Notebook on a minibinder against an HMA domain-containing protein

The target is an HMA domain-containing protein from Bacteroidota, possibly one domain of a longer chain.

Target sequence: MQKIYFTVMIKVILYSWNEGLKKVSLTKLQIDLLGKSLKESKSNVDLLLEGNKVIFEVENPDLAKVFLHEADKLGVNCKMFVE

Starting binder: SEELEEEKLEEALEEAAVELAEAGVMSPQQIRDALDLIRRAVREGKSERTVQNVILRWYRKGKISERAVVAVIRVMRRVYKTIEAVRAALAALQ

The structures and the verdicts on binding below are all computed estimates of interface quality, and no experiment stands behind them.

Round 1 makes the edit Arg77Asn, in helix 4 of the binder. It is predicted to weaken binding, so the starting design stays as the baseline. Arg77 hydrogen-bonds to the backbone of the target's Asp32 and Leu33 and rests against its Gly35. Asn77 keeps only the hydrogen bond to the backbone of Asp32. The likely reason is length: asparagine is polar too, but too short to hold all that arginine holds.

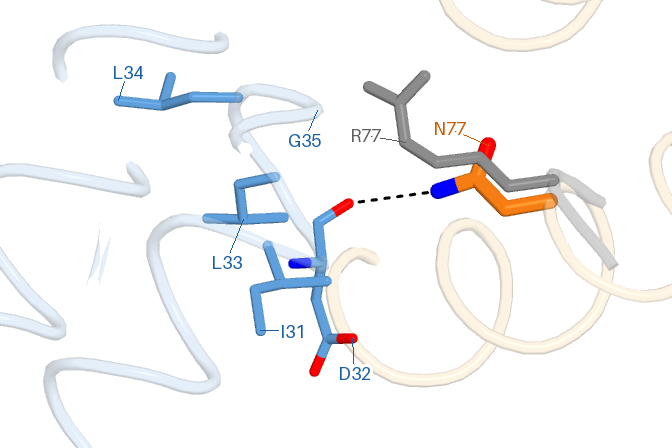
Close-up of Arg77Asn beside the target's Ile31, Asp32, Leu33, Leu34 and Gly35, with the old side chain in gray, the new one in orange and target residues in blue. The close-ups each come from a single predicted structure, whose polar contacts are dashed; a bond that most other predictions lack is treated as absent in the text.

Round 2 takes Glu66, also in helix 4, and makes it Arg66. The calculation strongly disfavors the edit, and the baseline is unchanged. Glu66 touches the target's Val66 and His69, hydrogen-bonds to His69 and forms a salt bridge with Lys73, at the price of sitting near the like-charged Glu70. Arg66 reverses the pattern, pairing with Glu70 but crowding the positive Lys73. Binder Tyr59 also loses its contact with the target's Asp62. Swapping one charge clash for another probably gains little, and the contacts don't fully explain so large a drop.

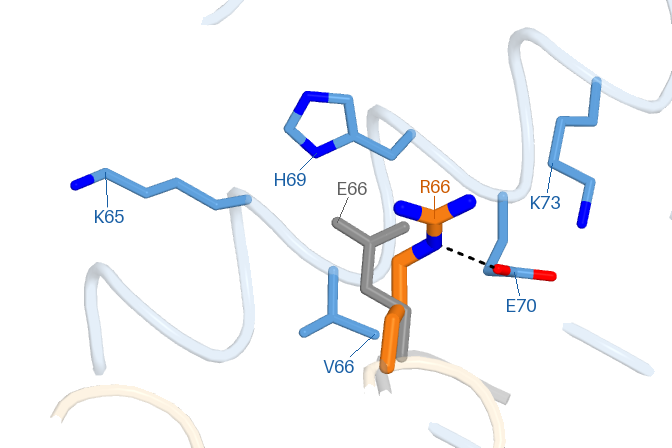
Close-up of Glu66Arg with the target's Lys65, Val66, His69, Glu70 and Lys73.

Round 3 combines three edits: Leu56Phe in helix 3, with Arg74Leu and Arg77Gln in helix 4. Together they make the binder far less likely to bind, by the model, and the baseline stands. Before the edits, Leu56 nestles against the target's Asn60, Asp62 and Leu63, Arg74 forms a salt bridge with Asp32, and Arg77 holds the backbone of Asp32 and Leu33. Afterward the model finds no placement it trusts, so there are no new contacts to read. Losing the positive charge of both arginines beside Asp32 may well contribute, but the round can't divide the blame among the three.

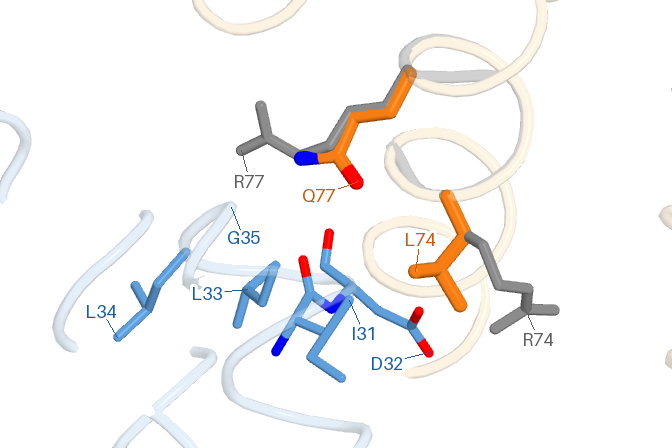
Close-up of Arg74Leu and Arg77Gln, laid onto the earlier design's pose, with the target's Ile31, Asp32, Leu33, Leu34 and Gly35.

Round 4 returns to position 66 with Glu66Tyr. The modelled interaction gets much weaker, and the baseline is kept. Glu66 has its salt bridge to the target's Lys73 and its hydrogen bond to His69, as before. With Tyr66 the model no longer settles on a reliable pose. Tyrosine is bulkier and carries no negative charge to offer Lys73, which is a plausible reason for the loss.

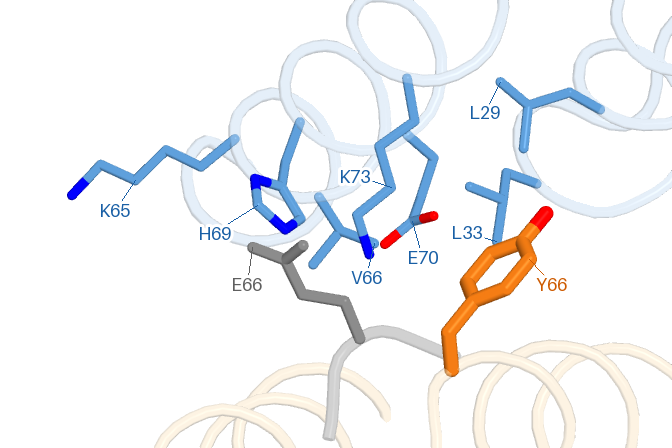
Close-up of Glu66Tyr with the target's Leu29, Leu33, Lys65, Val66, His69, Glu70 and Lys73.

Round 5 brings three edits at once: Gln52Ala and Val54Ile in helix 3, and Met76Ile in helix 4. As a set they are predicted to weaken binding, and none is carried forward. Only Gln52 has any link to the target, a marginal one with Leu33 and Leu63, and Ala52 loses it. Positions 54 and 76 have no lasting contact with the target before or after. The small loss at 52 may matter, but the contacts don't show which edit is responsible.

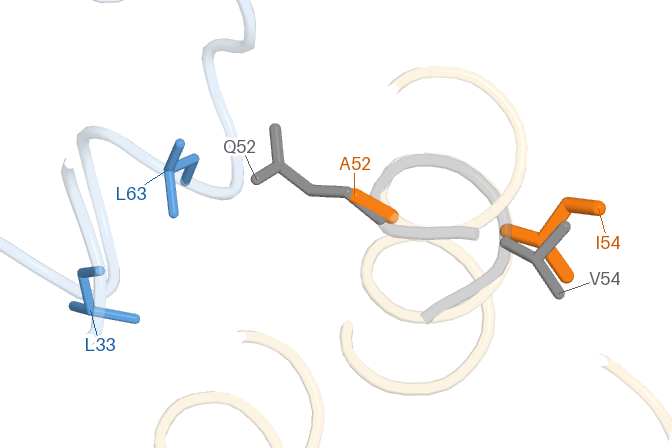
Close-up of Gln52Ala and Val54Ile with the target's Leu33 and Leu63.

Round 6 tests Arg60Thr in helix 3. The edit is disfavored by the calculation, and the baseline remains. Arg60 lies against the target's Asp62 and forms a salt bridge with it. Thr60 still touches Asp62, but the salt bridge is gone, and neighboring Tyr59 loses its own contact with that aspartate. The simplest inference is that a negative target residue is better served by a positive side chain than by a neutral one.

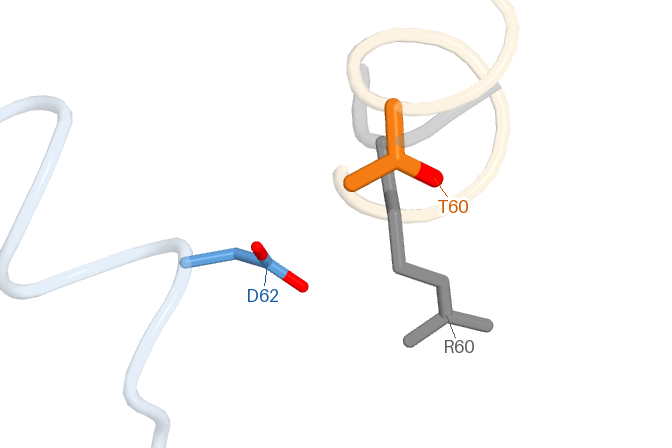
Close-up of Arg60Thr with the target's Asp62.

Round 7 makes a single edit in helix 3, Leu56Tyr. By the model, the edited binder is much less likely to bind, and Leu56 stays in the baseline. Leucine here fits against the target's Asn60, Asp62 and Leu63. With tyrosine, no dependable pose emerges. The larger, aromatic side chain probably doesn't fit the space that leucine fills.

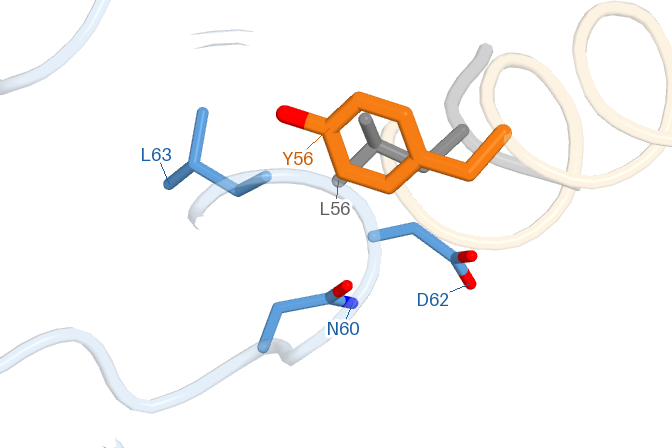
Close-up of Leu56Tyr with the target's Asn60, Asp62 and Leu63.

Round 8 moves to the far end of helix 4 with Leu93Ala. The predicted binding is essentially unchanged, and the baseline is left as it is. Neither leucine nor alanine touches the target at this position, which fits the flat result.

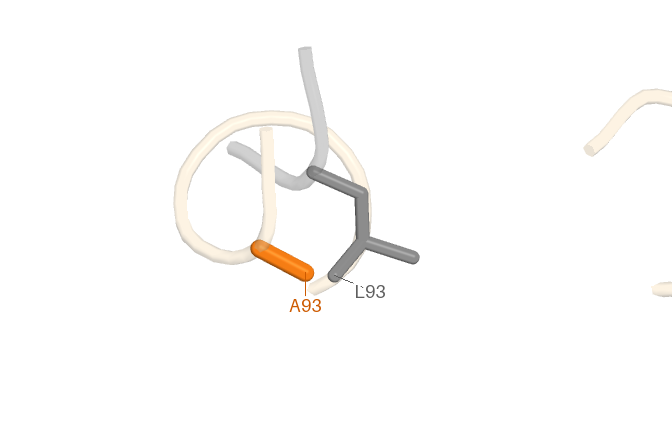
Close-up of Leu93Ala, where no target residue is close enough to be drawn.

Round 9 changes Tyr59 in helix 3 to Ser59. This is predicted to weaken binding, and Tyr59 is retained. The tyrosine lies against the target's Asp62 and Val66, while the serine reaches neither. Other binder contacts go too: Leu56 with Asn60, Val69 with Val66, and Ile73 with Leu33. Serine is probably just too small to cover the surface that the aromatic ring covers.

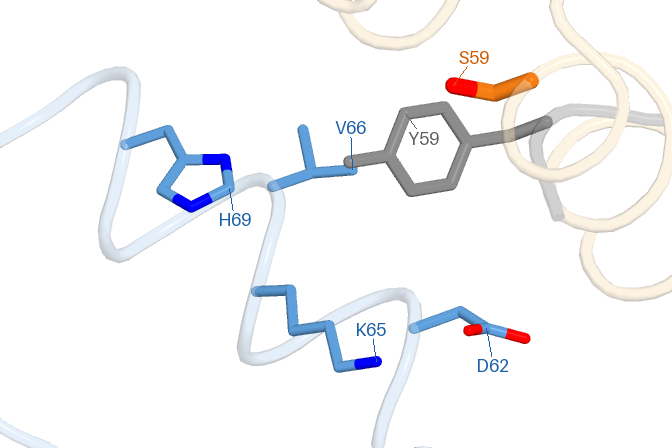
Close-up of Tyr59Ser with the target's Asp62, Lys65, Val66 and His69.

Round 10 edits helix 4 with Ile73Tyr. The calculation favors it, and the design carrying Tyr73 becomes the new baseline. Ile73 touches only the target's Leu33. Tyr73 covers Leu33, Asp32 and Leu63, and binder Arg77 gains a hydrogen bond to the backbone of Ile31 and a contact with Asp32. A larger aromatic side chain can cover more of this partly greasy, partly polar patch, which is the likely source of the gain.

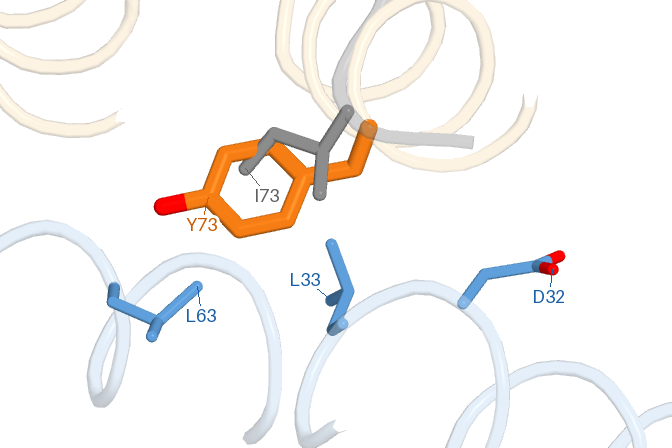
Close-up of Ile73Tyr with the target's Asp32, Leu33 and Leu63.

Round 11 tries Thr50Glu in helix 3, on the baseline that now holds Tyr73. The model sees no real difference, and the edit is not carried forward. Position 50 has no settled contact with the target with either side chain, so the added negative charge has no evident partner there.

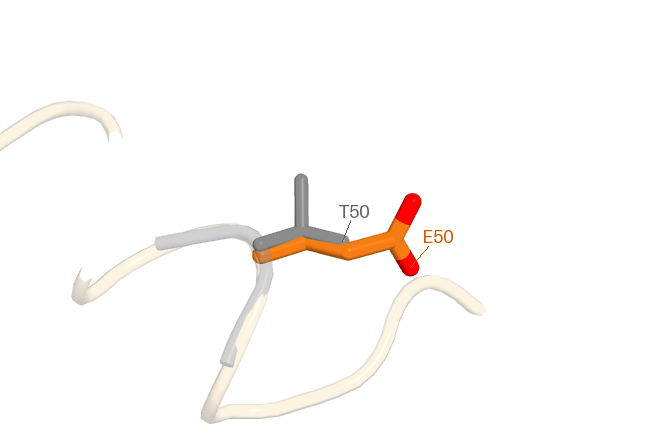
Close-up of Thr50Glu, where no target residue is close enough to be drawn.

Round 12 edits Lys61 in helix 3 to Gln61. Predicted binding holds level, and the baseline keeps its lysine. Removing this positive charge costs nothing visible, presumably because the side chain doesn't meet the target before or after the edit.

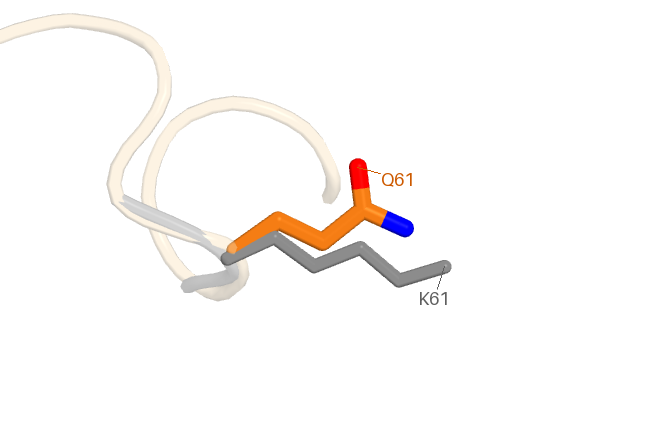
Close-up of Lys61Gln, where no target residue is close enough to be drawn.

Round 13 puts leucine at position 66, the edit Glu66Leu. The modelled interaction becomes far weaker, and Glu66 stays. The glutamate's salt bridge to the target's Lys73 and hydrogen bond to His69 have no counterpart in leucine, and the model gives no pose worth trusting. A bulky greasy side chain among charged and polar target residues is a plausible misfit.

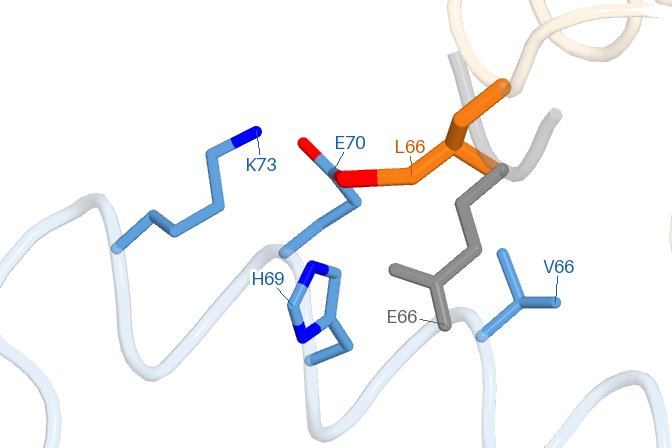
Close-up of Glu66Leu with the target's Val66, His69, Glu70 and Lys73.

Round 14 joins three edits: Glu15Ala in helix 1, with Glu66Ala and Arg67Glu in helix 4. The trio is predicted to strengthen binding, and all three enter the baseline. Ala66 keeps contact with the target's Val66 and His69 and adds Glu70, while giving up the glutamate's hydrogen bond and salt bridge. Arg67 had paired with Glu70. Glu67 instead pairs with Lys73, though it sits near the like-charged Glu70. Position 15 touches nothing on the target. One reading is that Glu67 takes over the partner that Glu66 gave up, leaving a small residue at 66, but the edits were not tested apart.

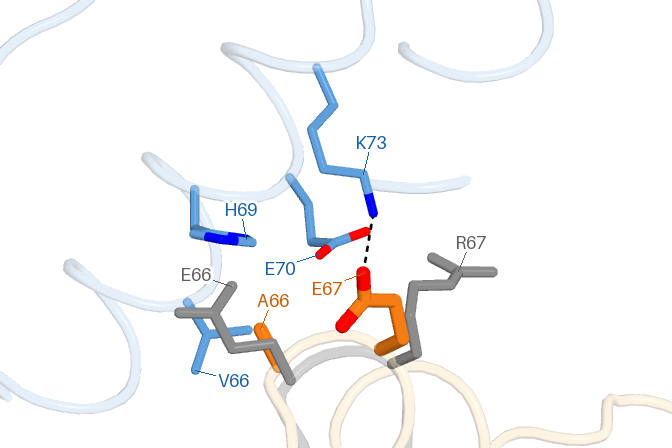
Close-up of Glu66Ala and Arg67Glu with the target's Val66, His69, Glu70 and Lys73.

Round 15 makes Ala71Leu in helix 4. By the model, the binder is more likely to bind, and Leu71 joins the baseline. Neither side chain has a lasting contact with the target. The one listed change is that Glu67 no longer sits close to Glu70, and whether that accounts for the gain is unclear.

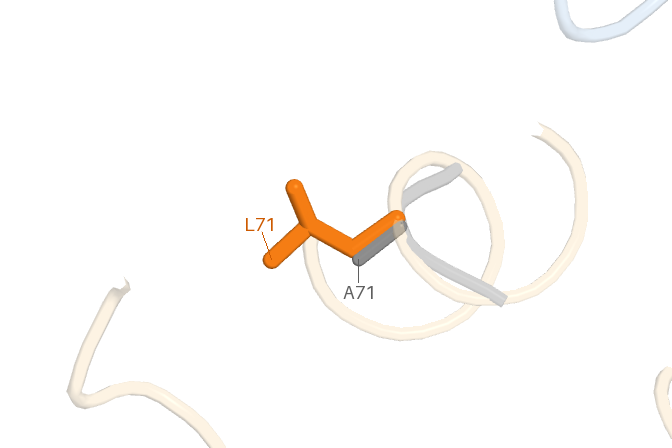
Close-up of Ala71Leu, where no target residue is close enough to be drawn.

Round 16 takes Leu56Tyr to the updated baseline. The calculation disfavors it heavily, and Leu56 is kept. The leucine still sits against the target's Asn60, Asp62 and Leu63, and the tyrosine version still lacks a credible pose. The changes made in helix 4 evidently don't make room for the larger side chain, if size is indeed the problem.

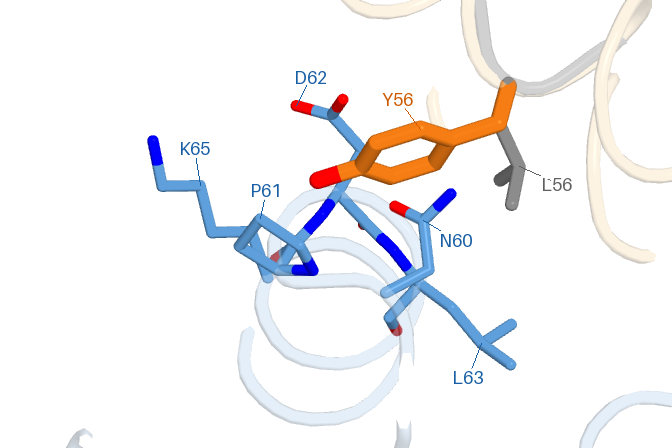
Close-up of Leu56Tyr, laid onto the earlier design's pose, with the target's Asn60, Pro61, Asp62, Leu63 and Lys65.

Round 17 edits helix 3 with Tyr59Lys. Binding is predicted to weaken, and the baseline keeps Tyr59. Both side chains touch the target's Val66, so the contact list alone doesn't explain the loss. A flexible charged chain is probably a poorer partner for a greasy valine than an aromatic ring.

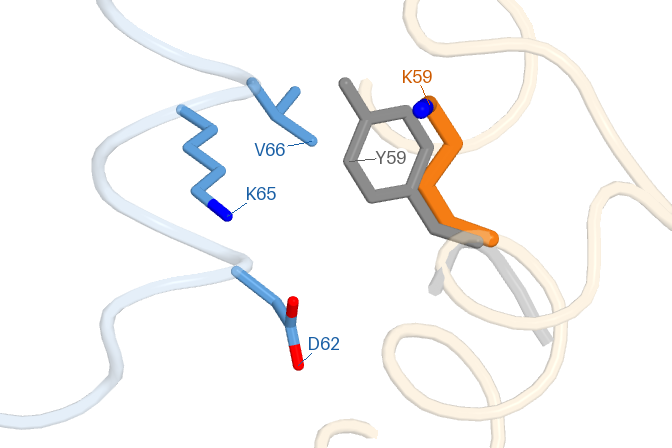
Close-up of Tyr59Lys with the target's Asp62, Lys65 and Val66.

The best design overall is the baseline set in round 15. It carries Glu15Ala, Glu66Ala, Arg67Glu, Ala71Leu and Ile73Tyr, and its predicted binding is far stronger than that of the starting design.

Final binder: SEELEEEKLEEALEAAAVELAEAGVMSPQQIRDALDLIRRAVREGKSERTVQNVILRWYRKGKISAEAVVLVYRVMRRVYKTIEAVRAALAALQ

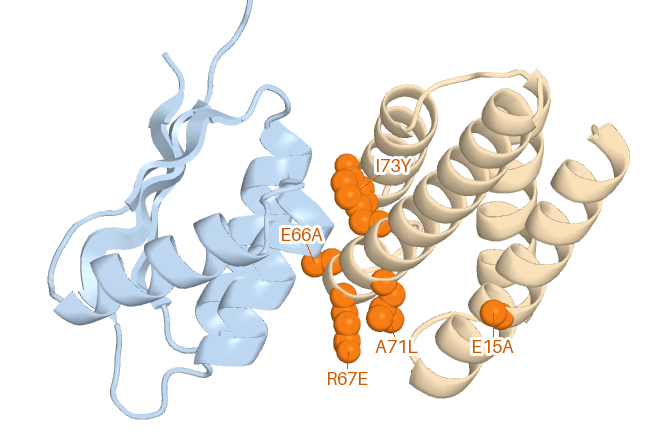
The whole final complex, with the target in pale blue, the binder in pale orange and the side chains that differ from the start as orange spheres.

The predictions favor a binder that meets this target with helices 3 and 4. Around the target's Asp62, Leu63 and Val66, they favor leucine at 56, an aromatic tyrosine at 59 and a positive arginine at 60. Tyrosine at 56 fails on both baselines tried, and serine and lysine both fall short at 59. Around Asp32 and Leu33, a broad tyrosine at 73 is favored over isoleucine, and a long arginine at 77 over asparagine. Arg74 pairs with Asp32 and looks worth keeping, though its loss was tested only alongside other edits.

Near His69, Glu70 and Lys73, the advice is more tentative. Arginine, tyrosine and leucine at 66 all do badly when glutamate is replaced alone, while alanine does well in company with Glu67, which supplies a negative charge for Lys73. Leucine at 71 helps for reasons the contacts don't show. Edits at 50, 61 and 93, away from the target, change little. What to avoid, by these predictions, is bulk at 56, lost positive charge facing Asp62, and shortened side chains at 59 and 77.